Designing a minibinder for a Campylobacter DnaJ domain

A glutamate stands out at this site, a negative charge next to a run of hydrophobic side chains and within reach of two binder helices. It belongs to the target, a DnaJ domain-containing protein from Campylobacter, possibly shown here as a single domain.

Target sequence: KLRYEQIYDFNQKNKQENHQKQENKEFKITLEQAYEILQCQINDDFETIKKNYRKLAKEYHYDSLNSKEIPPKLLKIAQEMMRKINLAYEIIKQARGI

Starting binder, 84 residues: SIEAQKASYRRMIAWLYKLLLMYLRSQGASSRFLSELKRAIDGGASVDRVFEMVEENFKDASPEVKEILQIFKDALKRLVRLAQ

In silico complex, binder last:
């Protein structure tokens, strides 16, 4: 939990303290799409789903030490994908009663 | 050090290729295409060769998608030069 929340917290700095009420309305993900996002099959056990989630979260993580070499548009894409990955994981957990 | 700096650029290149593959999947690339592309990348294909494959697969994509692919290509070519 700590590592994926660090990535999520980093991405949230752009929206943070100013209290701009922004609904996250751009993310409506079906259960089928959640499985596709996590690169899982609907019949996979939850251990496999959790492992894929952790792998993806790690792969989207970027060390900020040298971010000026990465175009901001691509960093934004990575941030948005991390948000989708987190949402997909929560949707699957809800569907499975976890 | 110069070698540590070049290793950092190589790590960025690897990260950008992972991001590219995930982006292409989100844009509808098949698992077969992604596997072929990953094999080319892991086999040392040039950025130009990788993007010949990508651009052909996405030739009918929207201008927005094509712009993003060009940003990936330019960033990767720059990083490869810096890592030399």
């Amino acid at each position: 939990k700590l590592r994926y929340e660090q990535i999520y917290d980093f991405n949230q700095k752009n929206k943070q303290e100013n209290h701009q009420k922004q609904e996250n309305k751009e993310f409506k993900i079906t259960l089928e799409q959640a499985y596709e996002i996590l690169q899982c099959q609907i019949n996979d056990d939850f251990e496999t789903i959790k492992k894929n989630y952790r792998k993806l979260a790690k792969e989207y993580h970027y060390d900020s030490l040298n971010s000026k070499e990465i175009p901001p548009k691509l960093l934004k894409i990575a941030q948005e994908m991390m948000r989708k990955i987190n949402l997909a994981y929560e949707i699957i957990k809800q569907a499975r009663g976890i | 050090s110069i070698e540590a700096q070049k290793a950092s650029y190589r790590r960025m290149i690897a990260w950008l290729y992972k991001l590219l593959l995930m982006y292409l999947r989100s844009q509808g690339a098949s698992s077969r295409f992604l596997s072929e592309l990953k094999r080319a990348i892991d086999g040392g294909a040039s950025v130009d060769r990788v993007f010949e494959m990508v651009e052909e697969n996405f030739k009918d994509a929207s201008p927005e998608v094509k712009e993003i692919l060009q940003i990936f290509k330019d960033a990767l070519k720059r990083l490869v030069r810096l890592a030399q």

All structures and binding effects here are computed, and none is measured. Each variant is made from the baseline, the best design so far, and compared with it. Mutations are always in the binder, which meets the target through helices 1 and 4.

1. Q: What does Met22Val/Ile68Tyr/Ala75Met do? Met22 rests on target Leu56 and Tyr60, Ile68 on target Lys73 and Ile77, and Ala75 on target Pro71. A: Predicted affinity decreases, and the starting design remains the baseline. Val22 trades target Leu56 for Met81, Tyr68 keeps the same partners, and Met75 adds target Glu69. Binder Tyr23 and Arg25 lose touch with target Met81 and Gln39, respectively, so the new shapes may disturb the fit nearby.

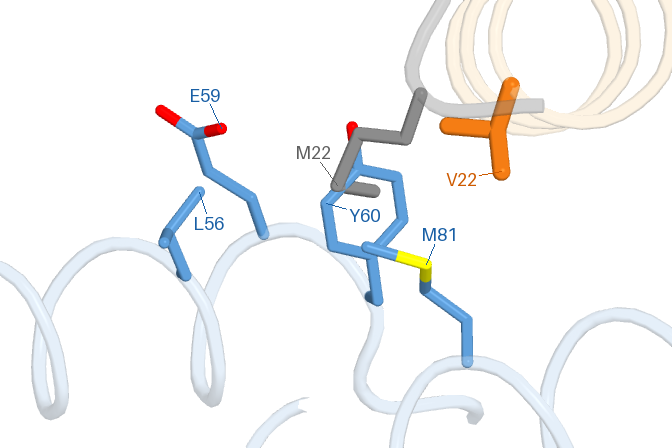
Met22Val near target Leu56, Tyr60 and Met81, with the old side chain gray, the new one orange and target residues blue. Dashes in these pictures mark polar contacts in a single prediction; the description keeps to bonds found in a majority of the models.

2. Q: Ser8 has no steady partner, Leu16 touches target Ile70, and Tyr23 lies against target Ile77 and Met81. How does Ser8Thr/Leu16Phe/Tyr23Glu fare? A: Predicted binding is weaker. Thr8 grazes target Asn66 and Phe16 extends to target Pro71 and Leu74, but Glu23 keeps only Met81. Placing a charge against a hydrophobic patch may cost more than the added packing returns.

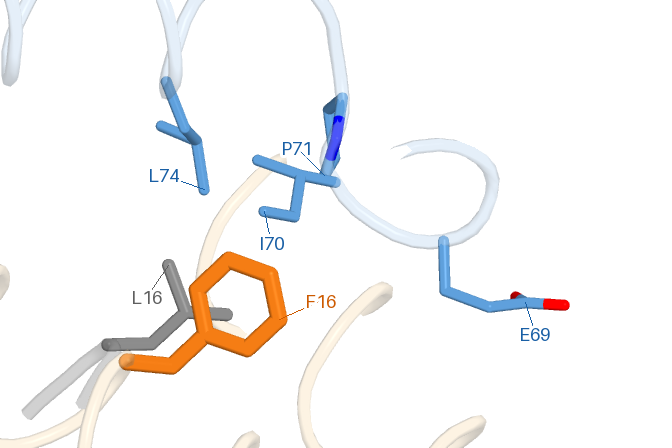
Leu16Phe beside target Ile70, Pro71 and Leu74.

3. Q: What follows from Met12Ile/Ser31Pro/Ile68Val? Met12 contacts target Tyr62, Glu69 and Ile70; Ser31, in helix 2, has no lasting contact; Ile68 meets target Lys73 and Ile77. A: Predicted affinity increases, and all three mutations enter the baseline. Ile12 exchanges Tyr62 for target Leu65 and Asn66, and binder Trp15 also reaches Leu65. Val68 retains only Ile77, while Pro31 stays off the interface. Branched isoleucine may fit the target loop better, though no mutation is tested alone.

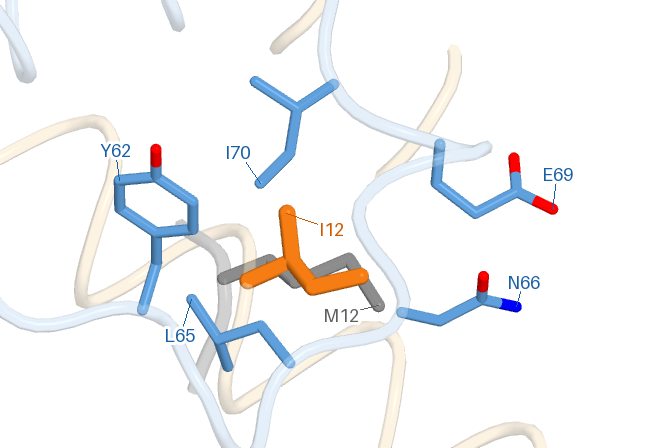
Met12Ile among target Tyr62, Leu65, Asn66, Glu69 and Ile70.

4. Q: Tyr23 covers target Ile77 and Met81, and Arg25 leans on target Gln39. What happens with Tyr23His/Arg25Val? A: Predicted binding is reduced. His23 only brushes the patch, Val25 finds no steady partner, and binder Val68 loses Ile77. Both replacements are shorter, which probably leaves this end of the interface less well covered.

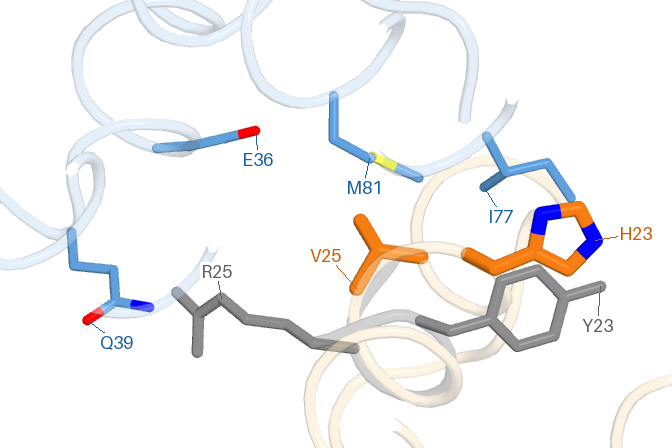
Tyr23His/Arg25Val with target Gln39, Ile77 and Met81.

5. Q: And Arg25Val/Leu79Gln, where Arg25 touches target Gln39 and Leu79 now just grazes target Glu69? A: The variant has weaker predicted binding. Gln79 hydrogen-bonds to Glu69, but Val25 loses Gln39. Binder Tyr9 and Ile12 also shed contacts, and binder Trp15 loses its hydrogen bond to the backbone of target His61. The new bond apparently does not repay these losses.

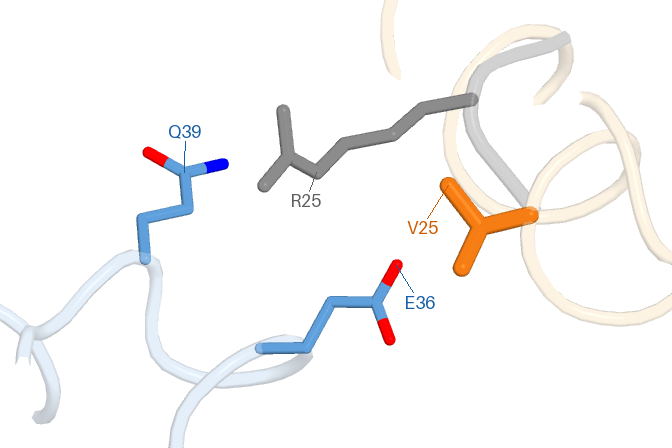
Arg25Val near target Glu36 and Gln39.

6. Q: Ser8 now skims target Asn66, Arg25 meets target Gln39, and Phe72 sits on target Leu74. What is the effect of Ser8Glu/Arg25Met/Phe72Tyr? A: Predicted affinity decreases. Glu8 bonds to the Asn66 backbone, and Met25 and Tyr72 keep their partners. However, binder Ile12 loses Asn66, and binder Trp15 again loses its bond to target His61, hinting at a poorer fit along the loop.

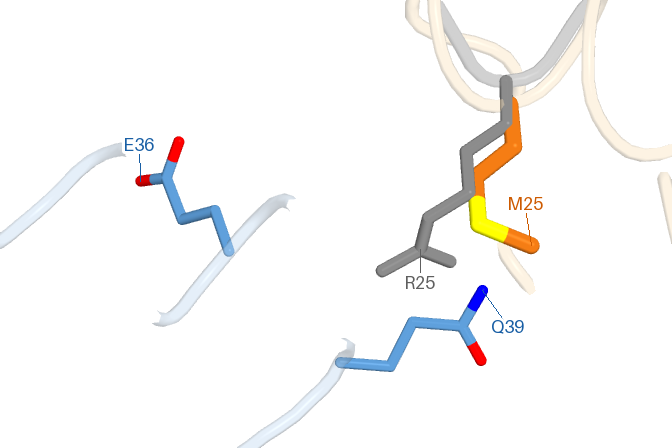
Arg25Met facing target Glu36 and Gln39.

7. Q: How does Arg25His/Val68Arg compare, given that Arg25 contacts target Gln39 and Val68 target Ile77? A: Predicted binding is reduced. His25 leaves Gln39 and only grazes target Glu36. Arg68 still touches Ile77, and binder Glu67 gains a salt bridge to target Lys73. The lost reach at 25, or a charge beside hydrophobic Ile77, could be responsible.

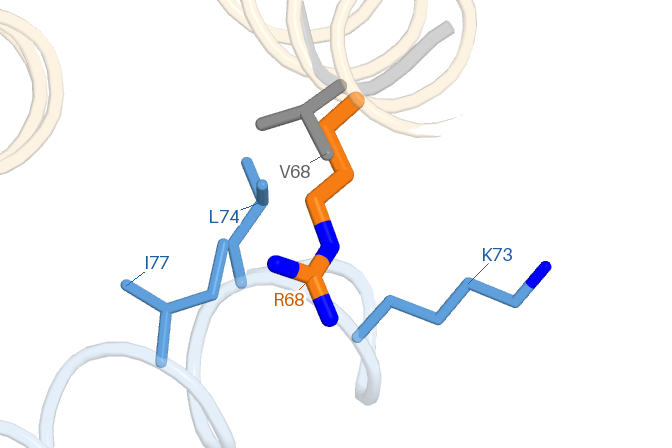
Val68Arg next to target Lys73, Leu74 and Ile77.

8. Q: Tyr9 lies against target Glu69, Arg78 forms a salt bridge with it, and Tyr23 spans target Ile77 and Met81. What comes of Tyr9Glu/Tyr23Val/Arg78Asn? A: Predicted binding is essentially unchanged, and the baseline stays. Glu9 brings a like charge close to Glu69, Asn78 loses the bridge, and Val23 keeps only Met81. Firmer packing of binder Leu79 on Glu69 hardly explains this tolerance. The salt bridge seems dispensable, and valine may be hydrophobic enough at 23.

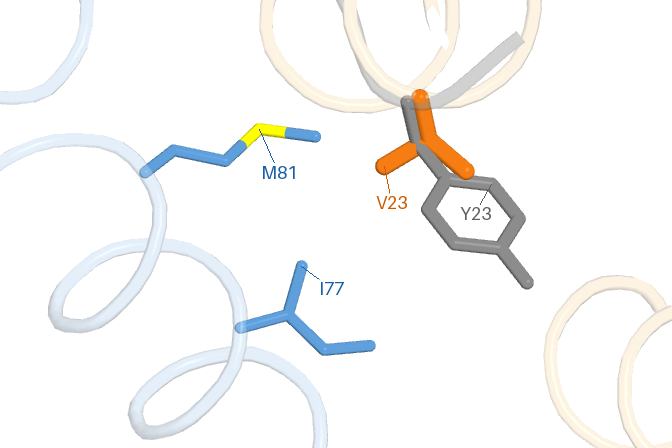
Tyr23Val with target Ile77 and Met81.

9. Q: What about Ile71Leu/Leu79Glu? Ile71 nestles against target Pro71, Lys73 and Leu74, while Leu79 brushes target Glu69. A: Predicted affinity decreases. Leu71 loses the proline, Glu79 sits near Glu69, and binder Tyr9 slips off that glutamate. Either lost packing or repulsion could matter, although the like charge at position 9 was tolerated.

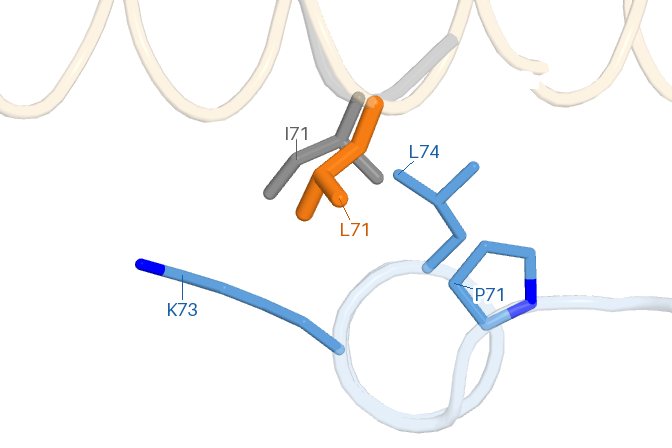
Ile71Leu beside target Pro71, Lys73 and Leu74.

10. Q: Ser8 grazes target Asn66, Leu19 sits among target Tyr60, Leu74 and Ala78, and Phe72 touches Leu74. How does Ser8Ile/Leu19Ala/Phe72Tyr perform? A: Predicted binding is much weaker. Ile8 makes no steady contact, Tyr72 keeps Leu74, and Ala19 hardly reaches even Tyr60. Phe72Tyr accompanied a smaller decline in variant 6, so a gap left in the hydrophobic center by alanine is the likeliest cause.

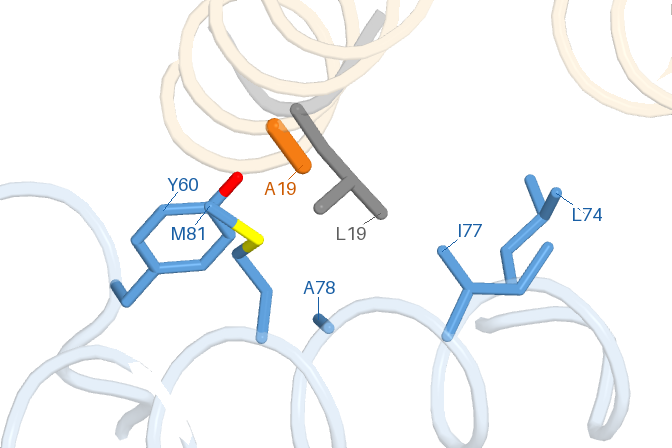
Leu19Ala among target Tyr60, Leu74, Ile77, Ala78 and Met81.

11. Q: Around target Glu69, Tyr9 packs, Arg78 forms a salt bridge, and Leu79 makes light contact. What does Tyr9Lys/Arg78Asn/Leu79Phe bring? A: Predicted affinity stays about level, so the mutations are not kept. Lys9 takes over the salt bridge from position 78, and Phe79 presses against Glu69. Contacts lost by binder Ile12 and Trp15 may offset any gain.

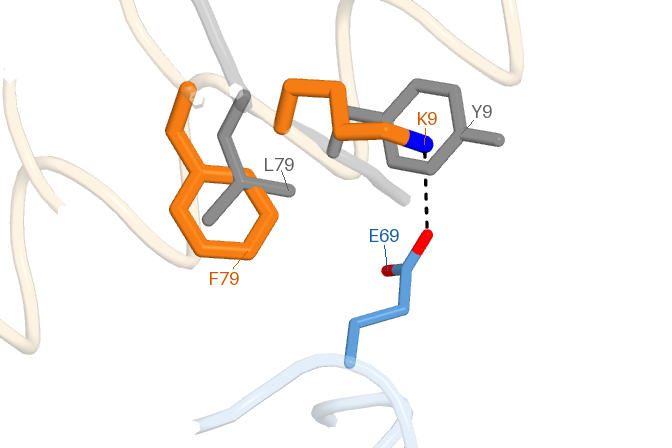
Tyr9Lys/Leu79Phe around target Glu69.

12. Q: Ile12 touches target Leu65, Asn66, Glu69 and Ile70, and Leu79 skims Glu69. What results from Ile12Tyr/Leu79Gln? A: Predicted binding is reduced. Tyr12 bonds to the Glu69 backbone but gives up Leu65 and Asn66, and Gln79 only grazes Glu69. Salt bridges appear elsewhere, yet binder Trp15 loses its bond to target His61. The ring may suit this loop less well than isoleucine does.

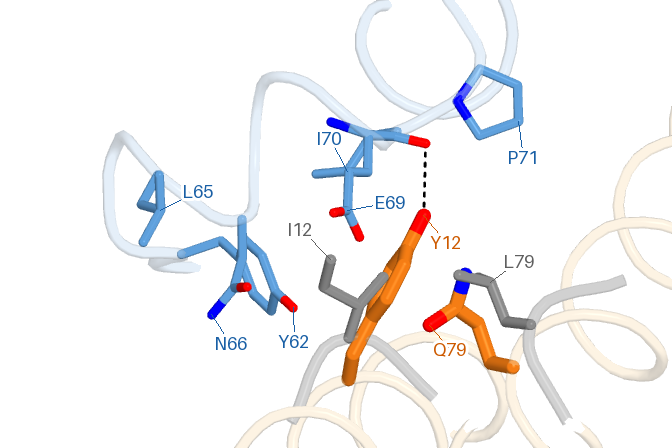
Ile12Tyr/Leu79Gln with target Leu65, Asn66, Glu69 and Ile70.

13. Q: What happens with Tyr9His/Ile12Gln/Leu79Gln? All three original residues contact target Glu69, Leu79 only lightly, and Ile12 also meets target Leu65, Asn66 and Ile70. A: Again, predicted affinity decreases. Gln79 hydrogen-bonds to Glu69, but His9 and Gln12 make only glancing contacts. Polar glutamine probably cannot replace hydrophobic packing at 12, though Leu79Gln is also common to several weaker variants.

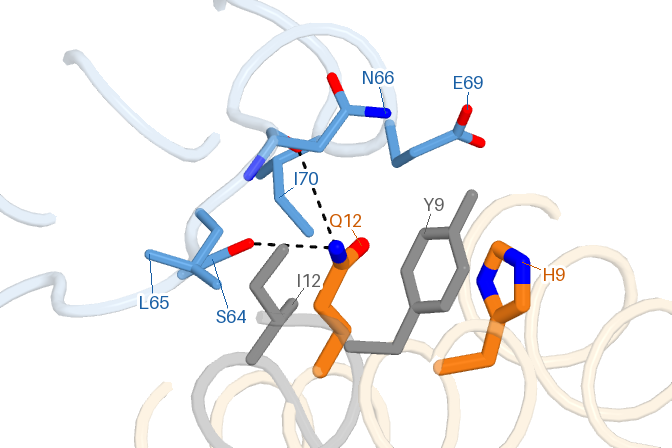
Tyr9His/Ile12Gln near target Ser64, Leu65, Asn66, Glu69 and Ile70.

14. Q: Tyr23 rests on target Ile77 and Met81, and Ile71 on target Pro71, Lys73 and Leu74. How does Tyr23Trp/Ile71Thr turn out? A: There is little change in predicted binding, and the baseline stands. Trp23 covers the same patch. Thr71 lets go of Lys73, which pairs with binder Glu67, but keeps the proline that leucine lost. Threonine branches close to the backbone, like isoleucine, so shape may count here.

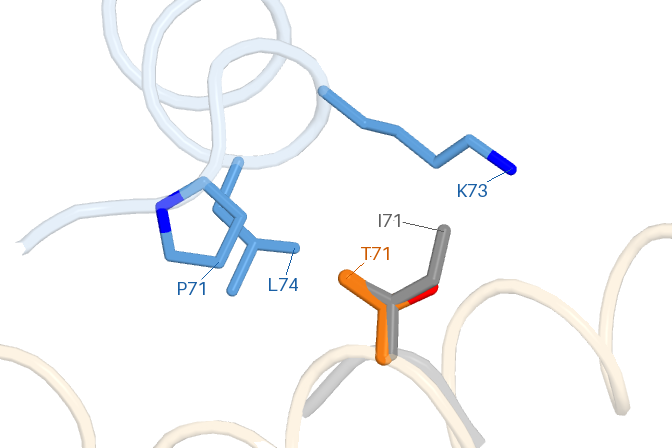
Ile71Thr against target Pro71, Lys73 and Leu74.

15. Q: What is the effect of Tyr9Trp/Met22Gln, where Tyr9 touches target Glu69 and Met22 touches target Leu56 and Tyr60? A: Predicted binding is improved, and this variant becomes the baseline. Trp9 adds a hydrogen bond to its packing on Glu69. Gln22 gives up Leu56, stays on Tyr60, and hydrogen-bonds to target Gln39 and Glu59. Both seem to satisfy polar groups while retaining packing, and their separate shares are unknown.

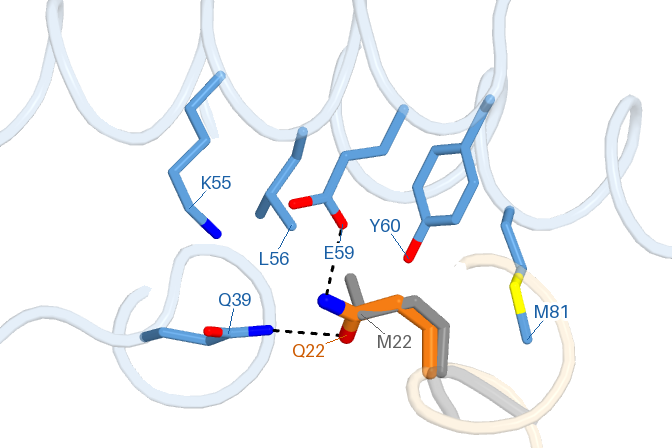
Met22Gln with target Gln39, Leu56, Glu59 and Tyr60.

16. Q: Gln22 bonds to target Gln39 and Glu59 and touches target Tyr60; Tyr23 covers target Ile77 and Met81; Arg32, in helix 2, has no steady partner. What does Gln22Met/Tyr23His/Arg32Glu do? A: Predicted affinity decreases. Met22 packs against Tyr60 and Met81 without the hydrogen bonds, His23 loses Ile77, and Glu32 remains off the interface. This fits a preference for glutamine at 22, but His23 could also explain the decline.

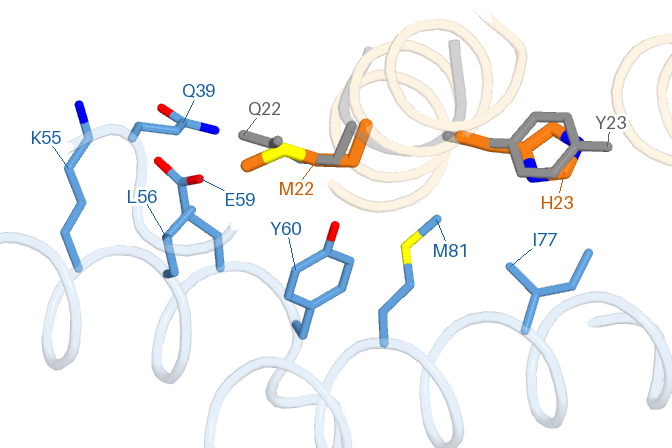
Gln22Met/Tyr23His near target Gln39, Glu59, Tyr60, Ile77 and Met81.

17. Q: How does Arg11Ala/Tyr23Lys/Arg78Ile fare? Arg11 brushes target Leu65, Tyr23 lies on target Ile77 and Met81, and Arg78 pairs with target Glu69. A: Predicted binding is sharply reduced, and the binder cannot be placed reliably enough to read its contacts. Earlier variants tolerate losing Arg78, so lysine on the hydrophobic patch is a plausible cause, though the other mutations may contribute.

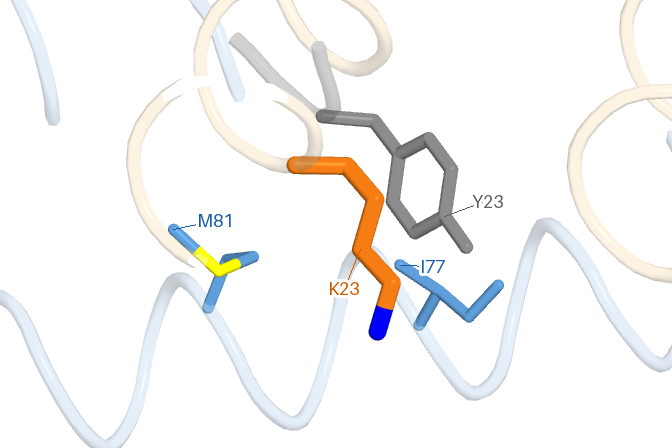
Tyr23Lys with target Ile77 and Met81.

18. Q: Trp15 bonds to the backbone of target Glu59 and His61 and packs among target Tyr60, Tyr62, Leu65, Ile70 and Ala78. Val68 touches target Ile77, and Phe72 target Leu74. What follows from Trp15Asn/Val68Leu/Phe72Val? A: Predicted affinity decreases steeply, leaving no dependable model of the complex. Asparagine is probably far too small and polar to fill the tryptophan's place, and shrinking Phe72 may add to the loss.

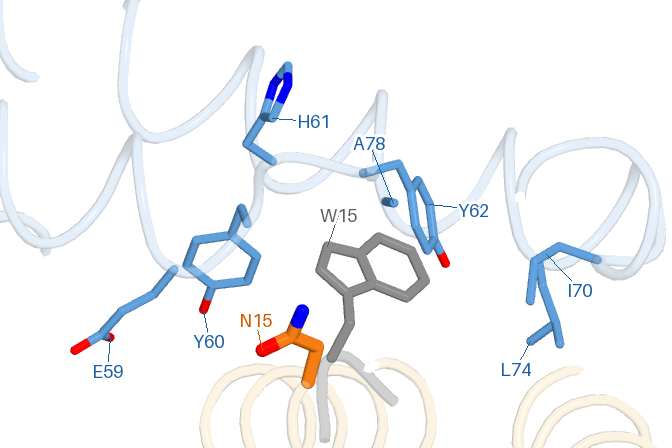
Trp15Asn amid target Glu59, Tyr60, His61, Tyr62, Ile70 and Ala78.

19. Q: On the current baseline, Arg25 still meets target Gln39 and Leu79 grazes target Glu69. What does Arg25Val/Leu79Gln do here? A: Predicted binding is far weaker. Val25 loses Gln39 and Gln79 bonds to Glu69, while binder Trp9 stops packing on Glu69 and binder Ile12 leaves target Ile70. Gln79 may compete with Trp9 for the glutamate, but the contacts do not fully explain why the drop exceeds that in variant 5.

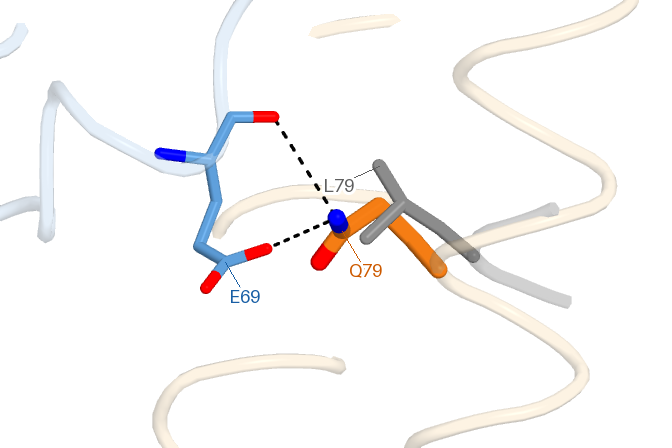
Leu79Gln beside target Glu69.

The best design is variant 15, which carries Tyr9Trp/Met12Ile/Met22Gln/Ser31Pro/Ile68Val. Its predicted binding is stronger than that of the start, and its interface is modelled with confidence.

Final sequence: SIEAQKASWRRIIAWLYKLLLQYLRSQGASPRFLSELKRAIDGGASVDRVFEMVEENFKDASPEVKEVLQIFKDALKRLVRLAQ

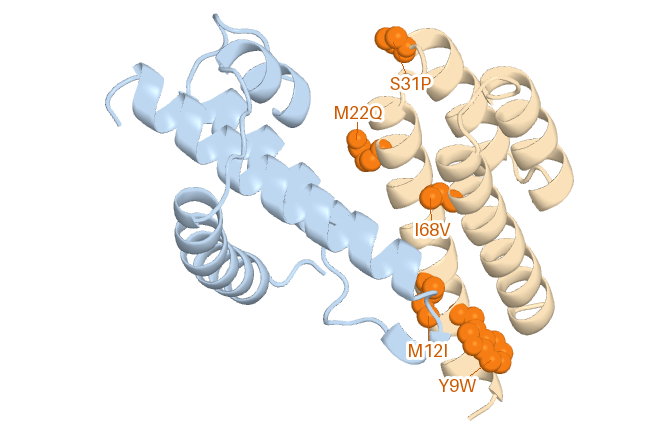
The final complex, with the target pale blue, the binder pale orange and side chains that differ from the start as orange spheres.

What does this target want? With the caution that every variant combines mutations, the predictions favor a hydrophobic center on binder helix 1: Trp15 against the target's Tyr60 to Ile70 stretch, bonded to its backbone, Leu19 among target Tyr60, Leu74 and Ala78, and branched Ile12 on target Leu65 and Ile70. Position 23 calls for a hydrophobic or large aromatic side chain over target Ile77 and Met81. On helix 4, Val68, a branched residue at 71 and Phe72 complete the packing.

At the edges, the predictions favor side chains that both pack and hydrogen-bond, such as Trp9 at target Glu69 and Gln22 at target Gln39 and Glu59, along with the long reach of Arg25. The salt bridge from Arg78 appears optional. They argue against shrinking 15 or 19, putting a charge or histidine at 23, replacing Arg25, and placing glutamine or glutamate at 79, even when a new hydrogen bond results.